The target is a YicC family protein from Bacteroidales.

Target sequence: ETQEFSKEEWALVHSAVEEAVNSLVDFRKQEGVALEKKFREKIANIACLLEAVVPFEKERVSKVKERITDALEKTLNVDYDKNRLEQELIYYIEKLDINEEKQRLGNHLKYFINTLESGSGQGKKLGFIAQEMGREINTLGSKSNHVEMQKLVVQMKDELEQIKEQVLNVM

Starting nanobody (VHH) binder, numbered sequentially: QVQLVESGGGLVQAGGSLRLSCAASGFTVSDYTMAWYRQAPGKEREWVAAIYSGSGEIKYADSVKGRFTISRDNAKNTVYLQMNSLKPEDTAVYYCYVFIREDYWGQGTQVTVSA

Structure prediction before any mutation:
């Protein structure tokens, strides 16, 4: 024999289901707030490290100029076209310039925060931005011939890996 | 509106001490990584110290480690830089920094260390 629920019994069942759903929604919201706080912290850490790179750029360029000049002075025949040398030094120095990477990384940090604040469901977009940040940080590292700059880049990578791990939890 | 106001700079003899303050408004200092930078005449701005949000982990540039101490007072919403055993090389304008949605810098406070 099957018994049908009364109207009062159905109301209780509906209320219990609604409470369970609301409790799950509240739990997910709390996780989102904690995760957002971690993202903000890690993004700010990368921003701070990026600002710390600035003084080492001049040192790196100066050392490259010295090395090229020393190599040319050590050849037995130093009769060379100084205008062509100067243009090659300018080109080489510009190739080591990190201003574009710094600007693009800074823009990615801002974009990550703006995307994070635009609402739920942004996990794929956050993932793409994290990959773009990684590309810029890797390029900073590959252009770096400076121990202190490399240490800063390693720290940026550590912060970014933590971001990437947490983005997987949002997707 | 985010605002950072540094104070506490001045003229001091080598070996002396100063305490810089960074009063913040528009946000809570414990929620964000706060940092001090400095810029000597004719040089690029350089990082000095940071205090991270959350754990409150602290990091110093090698040039100031053991001499400078960064701290914060959450009740006053203020970050401090205690500078001891000052050297002429510490002469610079000192800036407070935070990243929230953008980079925010204070106006700076001058520290001059005479020989």
């Amino acid at each position: 024999e099957t018994q049908e629920f009364s109207k009062e019994e159905w109301a209780l069942v509906h209320s219990a289901v609604e409470e369970a759903v609301n409790s799950l929604v509240d739990f997910r919201k709390q996780e989102g707030v904690a995760l957002e706080k971690k993202f903000r912290e890690k993004i700010a850490n990368i921003a701070c490290l990026l600002e710390a790179v600035v003084p080492f750029e001049k040192e790196r360029v100066s050392k490259v100029k010295e090395r090229i000049t020393d190599a040319l002075e050590k050849t037995l025949n130093v009769d060379y076209d100084k205008n062509r040398l100067e243009q090659e030094l300018i080109y080489y120095i510009e190739k080591l310039d990190i201003n574009e990477e710094k600007q693009r990384l800074g823009n990615h940090l801002k974009y990550f925060i703006n995307t994070l604040e635009s609402g739920s469901g942004q996990g794929k977009k956050l993932g793409f931005i994290a990959q773009e940040m990684g590309r810029e940080i890797n390029t900073l590292g590959s252009k770096s011939n400076h121990v202190e700059m490399q240490k800063l880049v390693v720290q940026m990578k550590d912060e970014l890996e933590q971001i990437k791990e947490q983005v997987l939890n949002v997707m | 509106q985010v605002q950072l106001v540094e104070s506490g700079g001045g003229l001091v003899q080598a070996g002396g001490s100063l305490r810089l303050s960074c009063a913040a408004s528009g946000f809570t200092v414990s929620d964000y990584t706060m940092a001090w930078y400095r810029q000597a005449p004719g040089k690029e701005r350089e990082w000095v110290a940071a205090i991270y949000s959350g754990s409150g982990e602290i990091k110093y540039a090698d040039s100031v480690k053991g001499r400078f101490t960064i701290s914060r007072d959450n009740a006053k919403n203020t970050v401090y830089l205690q500078m001891n055993s000052l050297k002429p090389e510490d002469t610079a304008v000192y800036y407070c920094y935070v990243f929230i949605r953008e980079d925010y810098w204070g106006q700076g406070t001058q520290v001059t260390v005479s020989a």

All structures and outcomes here are computed, so every statement about binding is a prediction from a modeled interface.

## Trial 1: Y32I

The CDR1 edit Y32I greatly improves predicted binding over the starting design. The tyrosine only grazes target R40, whereas the isoleucine rests against target A44. Nearby, binder D31 gains a salt bridge with target K37, and binder T33 meets target C48. A compact, branched hydrocarbon probably suits the small alanine and lets the loop settle closer to the helix. This design becomes the running best.

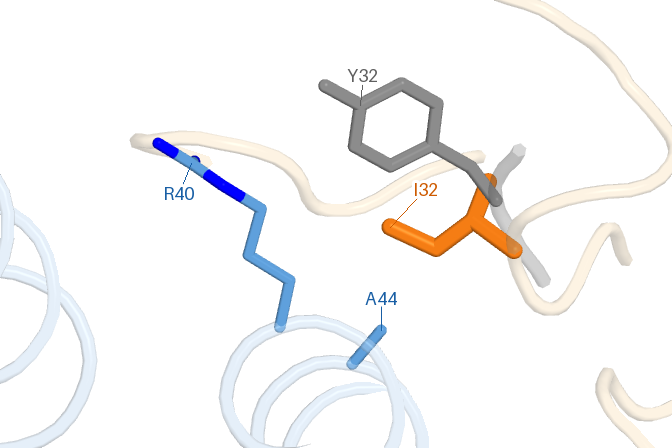
Y32I is shown beside target R40 and A44, with the old side chain in gray, the new one in orange and target residues in blue. Throughout, dashed lines are the polar contacts of just the one model drawn; a bond that most other predictions lack is treated as absent in the text.

## Trial 2: E102Y

With E102Y in CDR3, the design ranks lower than the running best. The glutamate lies against target K110, a lysine of complementary charge, while the tyrosine finds no lasting partner. Neighboring binder R101 also loses its packing against target E117, although it moves away from the positive target R40. The loss of the K110 contact plausibly loosens this part of the loop. E102 is retained.

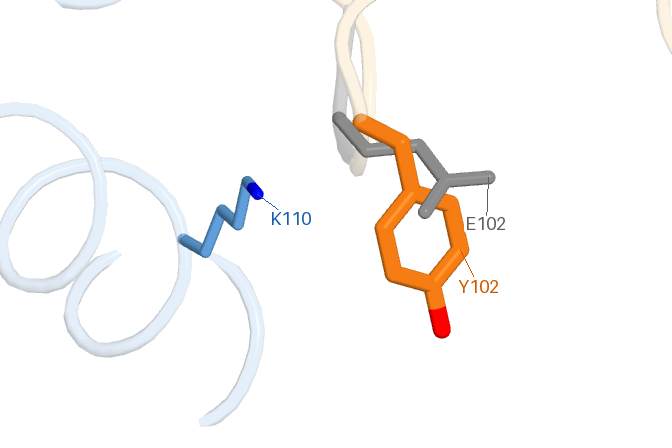
E102Y is shown with target K110.

## Trial 3: I32V and A35E

Together, the CDR1 edits I32V and A35E are predicted to be highly damaging. The variant cannot be placed reliably on the target, so its contacts are unknown. Valine shortens the side chain that meets target A44, and glutamate puts a larger, charged group where binder A35 skims target C48. Either could disturb the fit, and neither is kept.

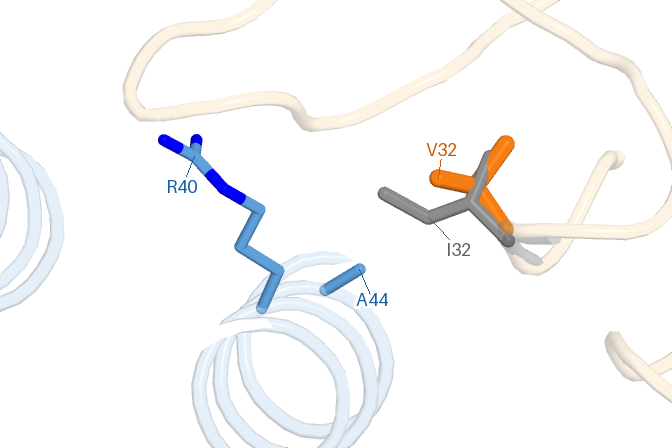
I32V is shown with target R40 and A44, with the variant superimposed on the earlier design's pose.

## Trial 4: G56D and I58A

The CDR2 pair G56D and I58A ranks higher than the running best. Neither position touches the target consistently, before or after. Elsewhere, binder S53 trades simple packing against target E41 for a hydrogen bond, while binder T33 loses target C48 and binder K59 loses its hydrogen bond to target Q155. An indirect adjustment of the loop is possible, but these mixed changes do not clearly explain the gain. Both edits are carried forward.

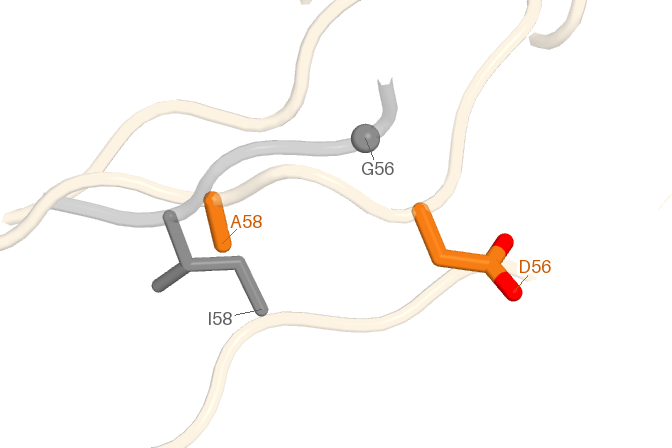
G56D and I58A are shown, with no target residue close enough to be drawn.

## Trial 5: D31Y and I100E

Predicted binding falls sharply when D31Y in CDR1 is combined with I100E in CDR3. The tyrosine gives up the aspartate's salt bridge with target K37 and makes no stable replacement contact. Binder position 100 stays at the margin of target R40 and I113 with either side chain. Gains elsewhere, including a salt bridge from binder E102 to target K110, do not compensate. The lost K37 pairing is a likely cost, though I100E may contribute. The running best stands.

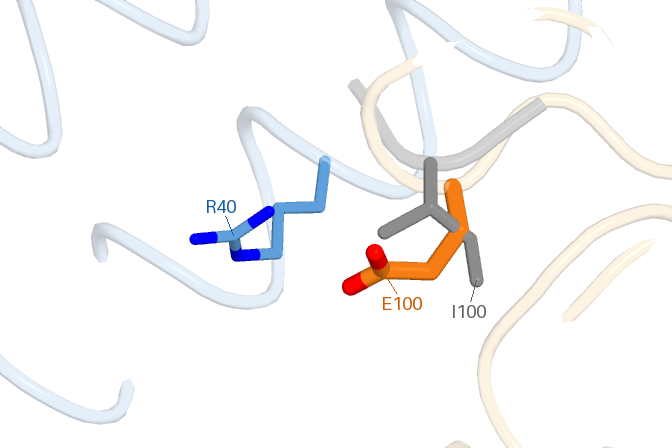
I100E is shown with target R40.

## Trial 6: Y52F and R101K

Y52F in CDR2 and R101K in CDR3 together rank far lower. Locally, little seems lost: the phenylalanine still meets target N45 and adds target L49, and the lysine keeps the arginine's contact with target I113 and salt bridge with target E117. However, three other binder contacts disappear: the S53 hydrogen bond to target E41, Y97 against target C48, and F99 against target A44. These conservative edits may therefore shift how the whole binder sits. Both are discarded.

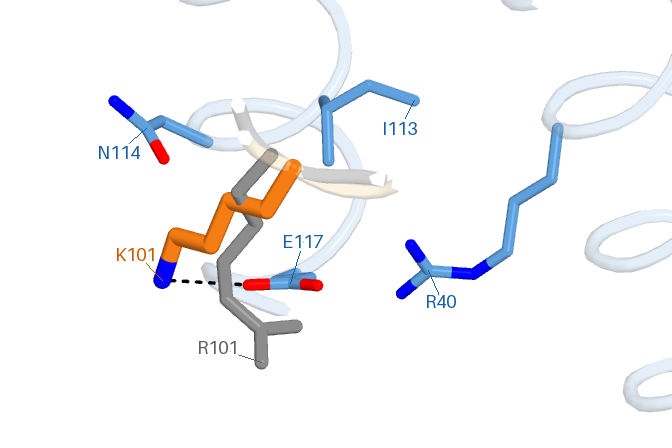
R101K is shown among target R40, I113, N114 and E117.

## Trial 7: Y97L

On its own, Y97L in CDR3 is predicted to be severely damaging. The tyrosine lies across target C48 and E51, and with leucine the model finds no dependable binding arrangement. Leucine is hydrophobic but lacks the reach, flat ring and hydroxyl of tyrosine, which suggests that hydrophobicity alone is not enough here. Y97 stays.

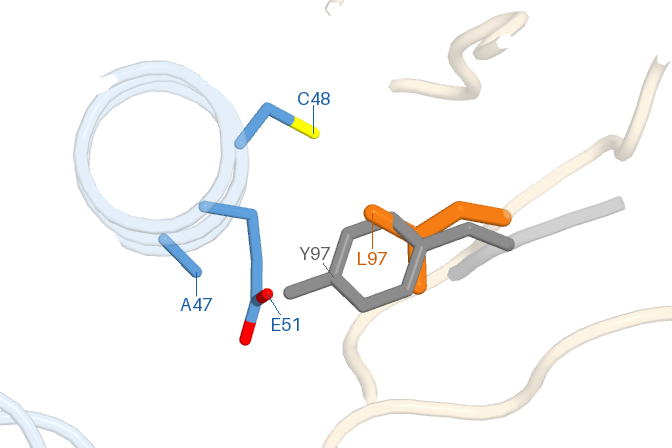
Y97L is shown with target A47, C48 and E51.

## Trial 8: Y97S and I100V

The CDR3 combination Y97S and I100V greatly reduces predicted binding. The complex is again too uncertain for new contacts to be read. Serine offers a hydroxyl but no ring to cover target C48 and E51, while valine trims a residue that only brushes target R40 and I113. Given the previous trial, losing Y97 could account for the result, though an effect of I100V is not excluded. Neither edit is adopted.

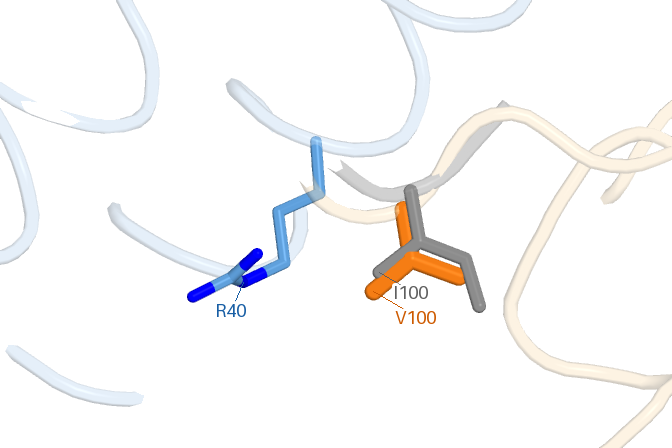
I100V is shown beside target R40.

## Trial 9: D31S and R101G

A design carrying D31S in CDR1 and R101G in CDR3 ranks far below the running best. The serine loses the salt bridge with target K37, merely skirting it and target E41. The glycine gives up the arginine's packing against target I113 and salt bridge with target E117, and has only faint contact with target K110 and I113. Two charge pairs vanish at once and glycine may make the loop more flexible, so the cause cannot be singled out. The running best is unchanged.

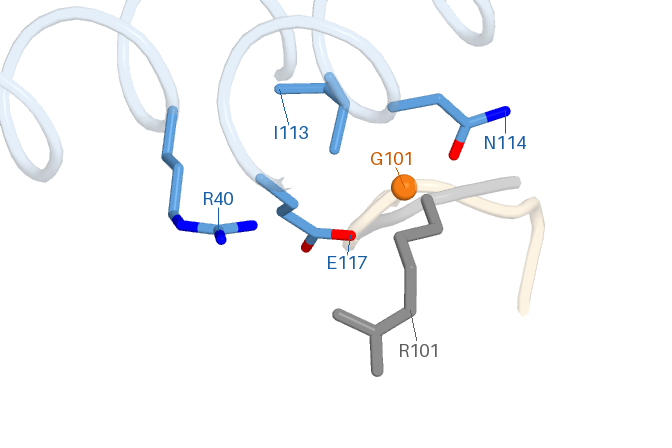
R101G is shown with target R40, I113, N114 and E117.

## Trial 10: D31T and F99L

D31T in CDR1 with F99L in CDR3 is predicted to be very damaging. No trustworthy placement of the binder emerges. In the running best, binder F99 nestles among target I43, A44, A47, L109 and K110, bridging two helical segments. Leucine probably fills this largely nonpolar patch less completely, and threonine lacks the charge to pair with target K37. Both edits are dropped.

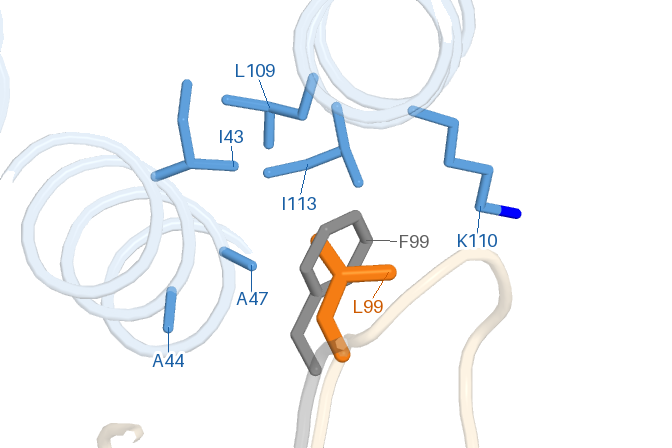
F99L is shown among target I43, A44, A47, L109, K110 and I113.

## Trial 11: I32Y and R101D

Restoring the CDR1 tyrosine with I32Y, alongside R101D in CDR3, strongly reduces predicted binding. The tyrosine leans on target R40 and leaves target A44, undoing the edit favored in trial 1. The aspartate replaces a salt bridge to target E117 with a presumably repulsive pairing of negative charges. Binder S53 also loses its hydrogen bond to target E41, and binder E44 loses contact with target V54. Both edits plausibly contribute, and neither is retained.

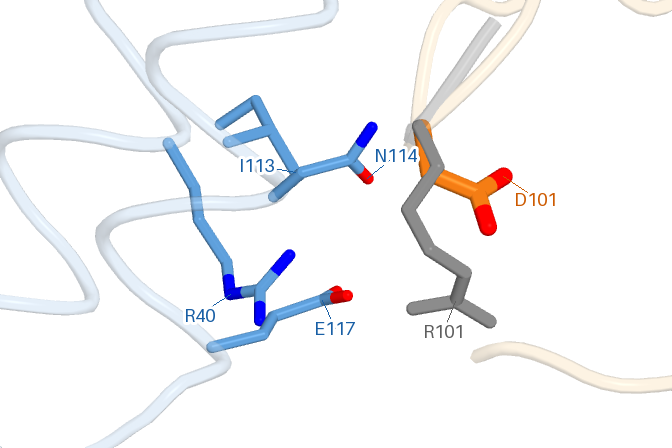
R101D is shown with target R40, I113, N114 and E117.

## Trial 12: S53H and R101W

The design with S53H in CDR2 and R101W in CDR3 ranks much lower. Its position on the target is unresolved. Histidine replaces the small serine that hydrogen-bonds to target E41, and tryptophan replaces the flexible arginine that pairs with target E117. Either ring might crowd the interface or disrupt these polar contacts. The running best remains in place.

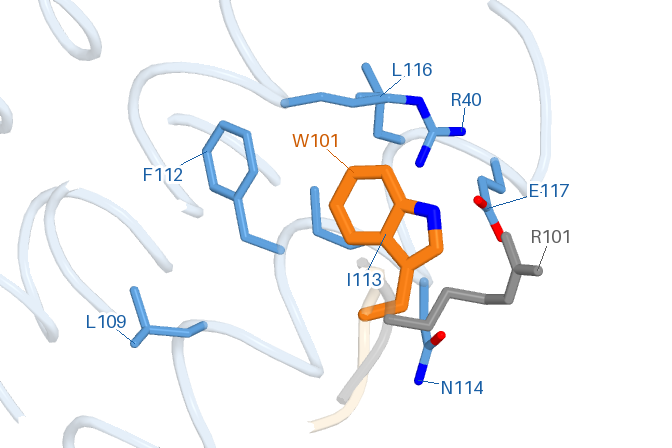
R101W is shown among target R40, L109, F112, I113, N114, L116 and E117, with the variant overlaid on the earlier design's pose.

## Trial 13: A50L and F99L

Predicted binding is greatly reduced by A50L in CDR2 together with F99L in CDR3. The model cannot settle on a bound orientation. Binder A50 has no persistent target contact, so enlarging it might add crowding without benefit. F99L again removes the ring from the patch around target I43, A47 and L109. A second large drop with this edit casts suspicion on it, although it is not tested alone. Both edits are set aside.

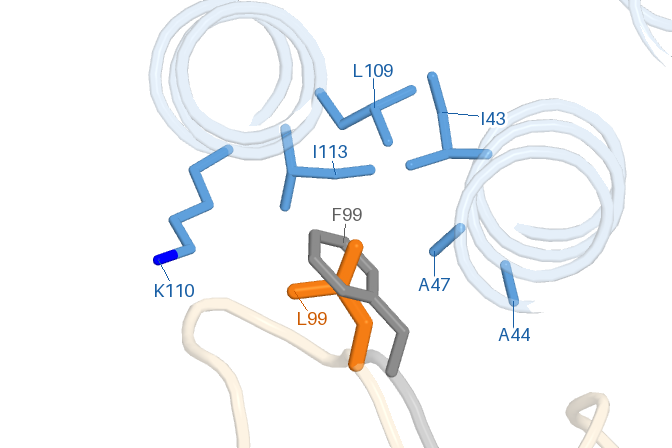
F99L is shown with target I43, A44, A47, L109, K110 and I113.

## Trial 14: Y52H and F99I

Y52H in CDR2 and F99I in CDR3 are jointly predicted to be highly damaging. The modeled complex is too unreliable to assign contacts. Histidine shrinks the ring that rests on target N45, and isoleucine, like leucine, lacks the broad face of F99. The result fits a preference for an aromatic residue at binder position 99, but Y52H may share the cost. Neither is carried forward.

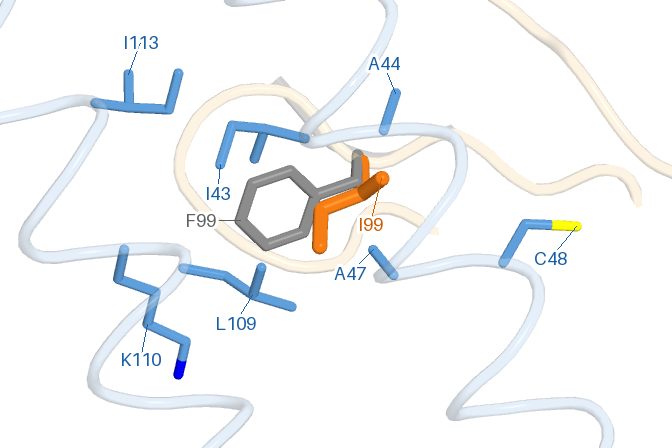
F99I is shown among target I43, A44, A47, C48, L109, K110 and I113, with the variant superimposed on the earlier design's pose.

## Trial 15: R101N and D103S

The CDR3 edits R101N and D103S together improve predicted binding. The asparagine gives up the salt bridge with target E117 and only brushes target K110 and I113, but it also removes a positive charge near target R40. The serine removes a negative charge near target E51, which it touches lightly. Binder I32 additionally gains contact with target R40.

Relief of two repulsions may outweigh the lost salt bridge, though the edits cannot be credited separately. Glycine at position 101 makes similar contacts in trial 9, so the very different result there may reflect its flexibility, the accompanying D31S or the retained D103. Both edits enter the running best.

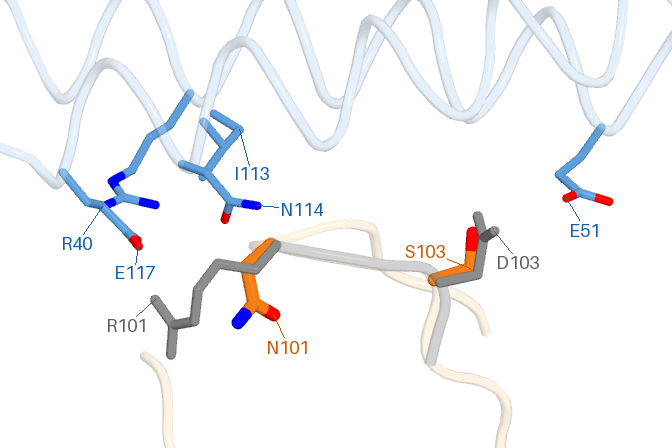
R101N and D103S are shown with target R40, E51, I113, N114 and E117.

## What the predictions favor

The best design overall carries Y32I, G56D, I58A, R101N and D103S. It ranks far higher than the start, and its interface is modeled with confidence.

Final sequence: QVQLVESGGGLVQAGGSLRLSCAASGFTVSDITMAWYRQAPGKEREWVAAIYSGSDEAKYADSVKGRFTISRDNAKNTVYLQMNSLKPEDTAVYYCYVFINESYWGQGTQVTVSA

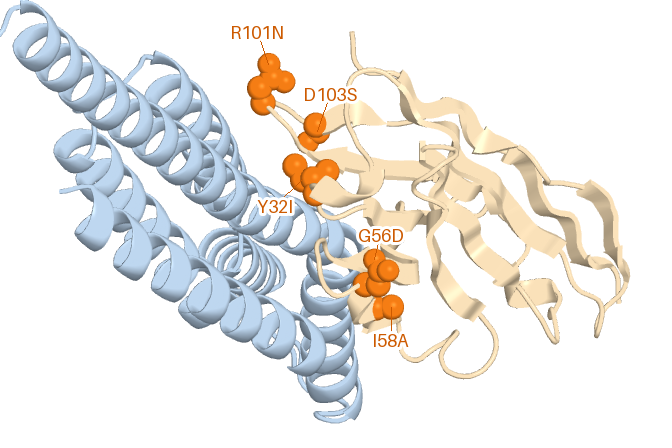
The whole final complex is shown with the target in pale blue, the binder in pale orange and the side chains that differ from the start as orange spheres.

On this helical surface, the predictions favor an aromatic core: binder Y97 across target C48 and E51, and binder F99 among target I43, A44, A47, L109 and K110. Beside it, they favor a compact hydrophobic I32 against target R40 and A44. The evidence is most direct for I32 and Y97, as well as for E102 beside target K110, because each is tested by a single edit.

Around the core, the favored design pairs an acidic D31 with target K37 and uses small hydroxyl residues for hydrogen bonds, T33 to target N45 and S53 to target E41. Binder Y52 also rests on target N45. The framework extends the interface, with binder Y37 hydrogen-bonding to the backbone of target C48, Y37 and W105 meeting target E51, W47 meeting target A52, and E44 lying along target V54, P55 and K58. These framework positions and T33 are not varied, so their preferences remain untested.

The predictions argue against smaller, nonaromatic residues at binder positions 97 and 99, tyrosine at 32 or 102, and removal of the charge at 31, although positions 31 and 99 change only in paired edits. They favor neutral polar residues at 101 and 103 in combination, which avoids placing like charges beside target R40, E51 or E117.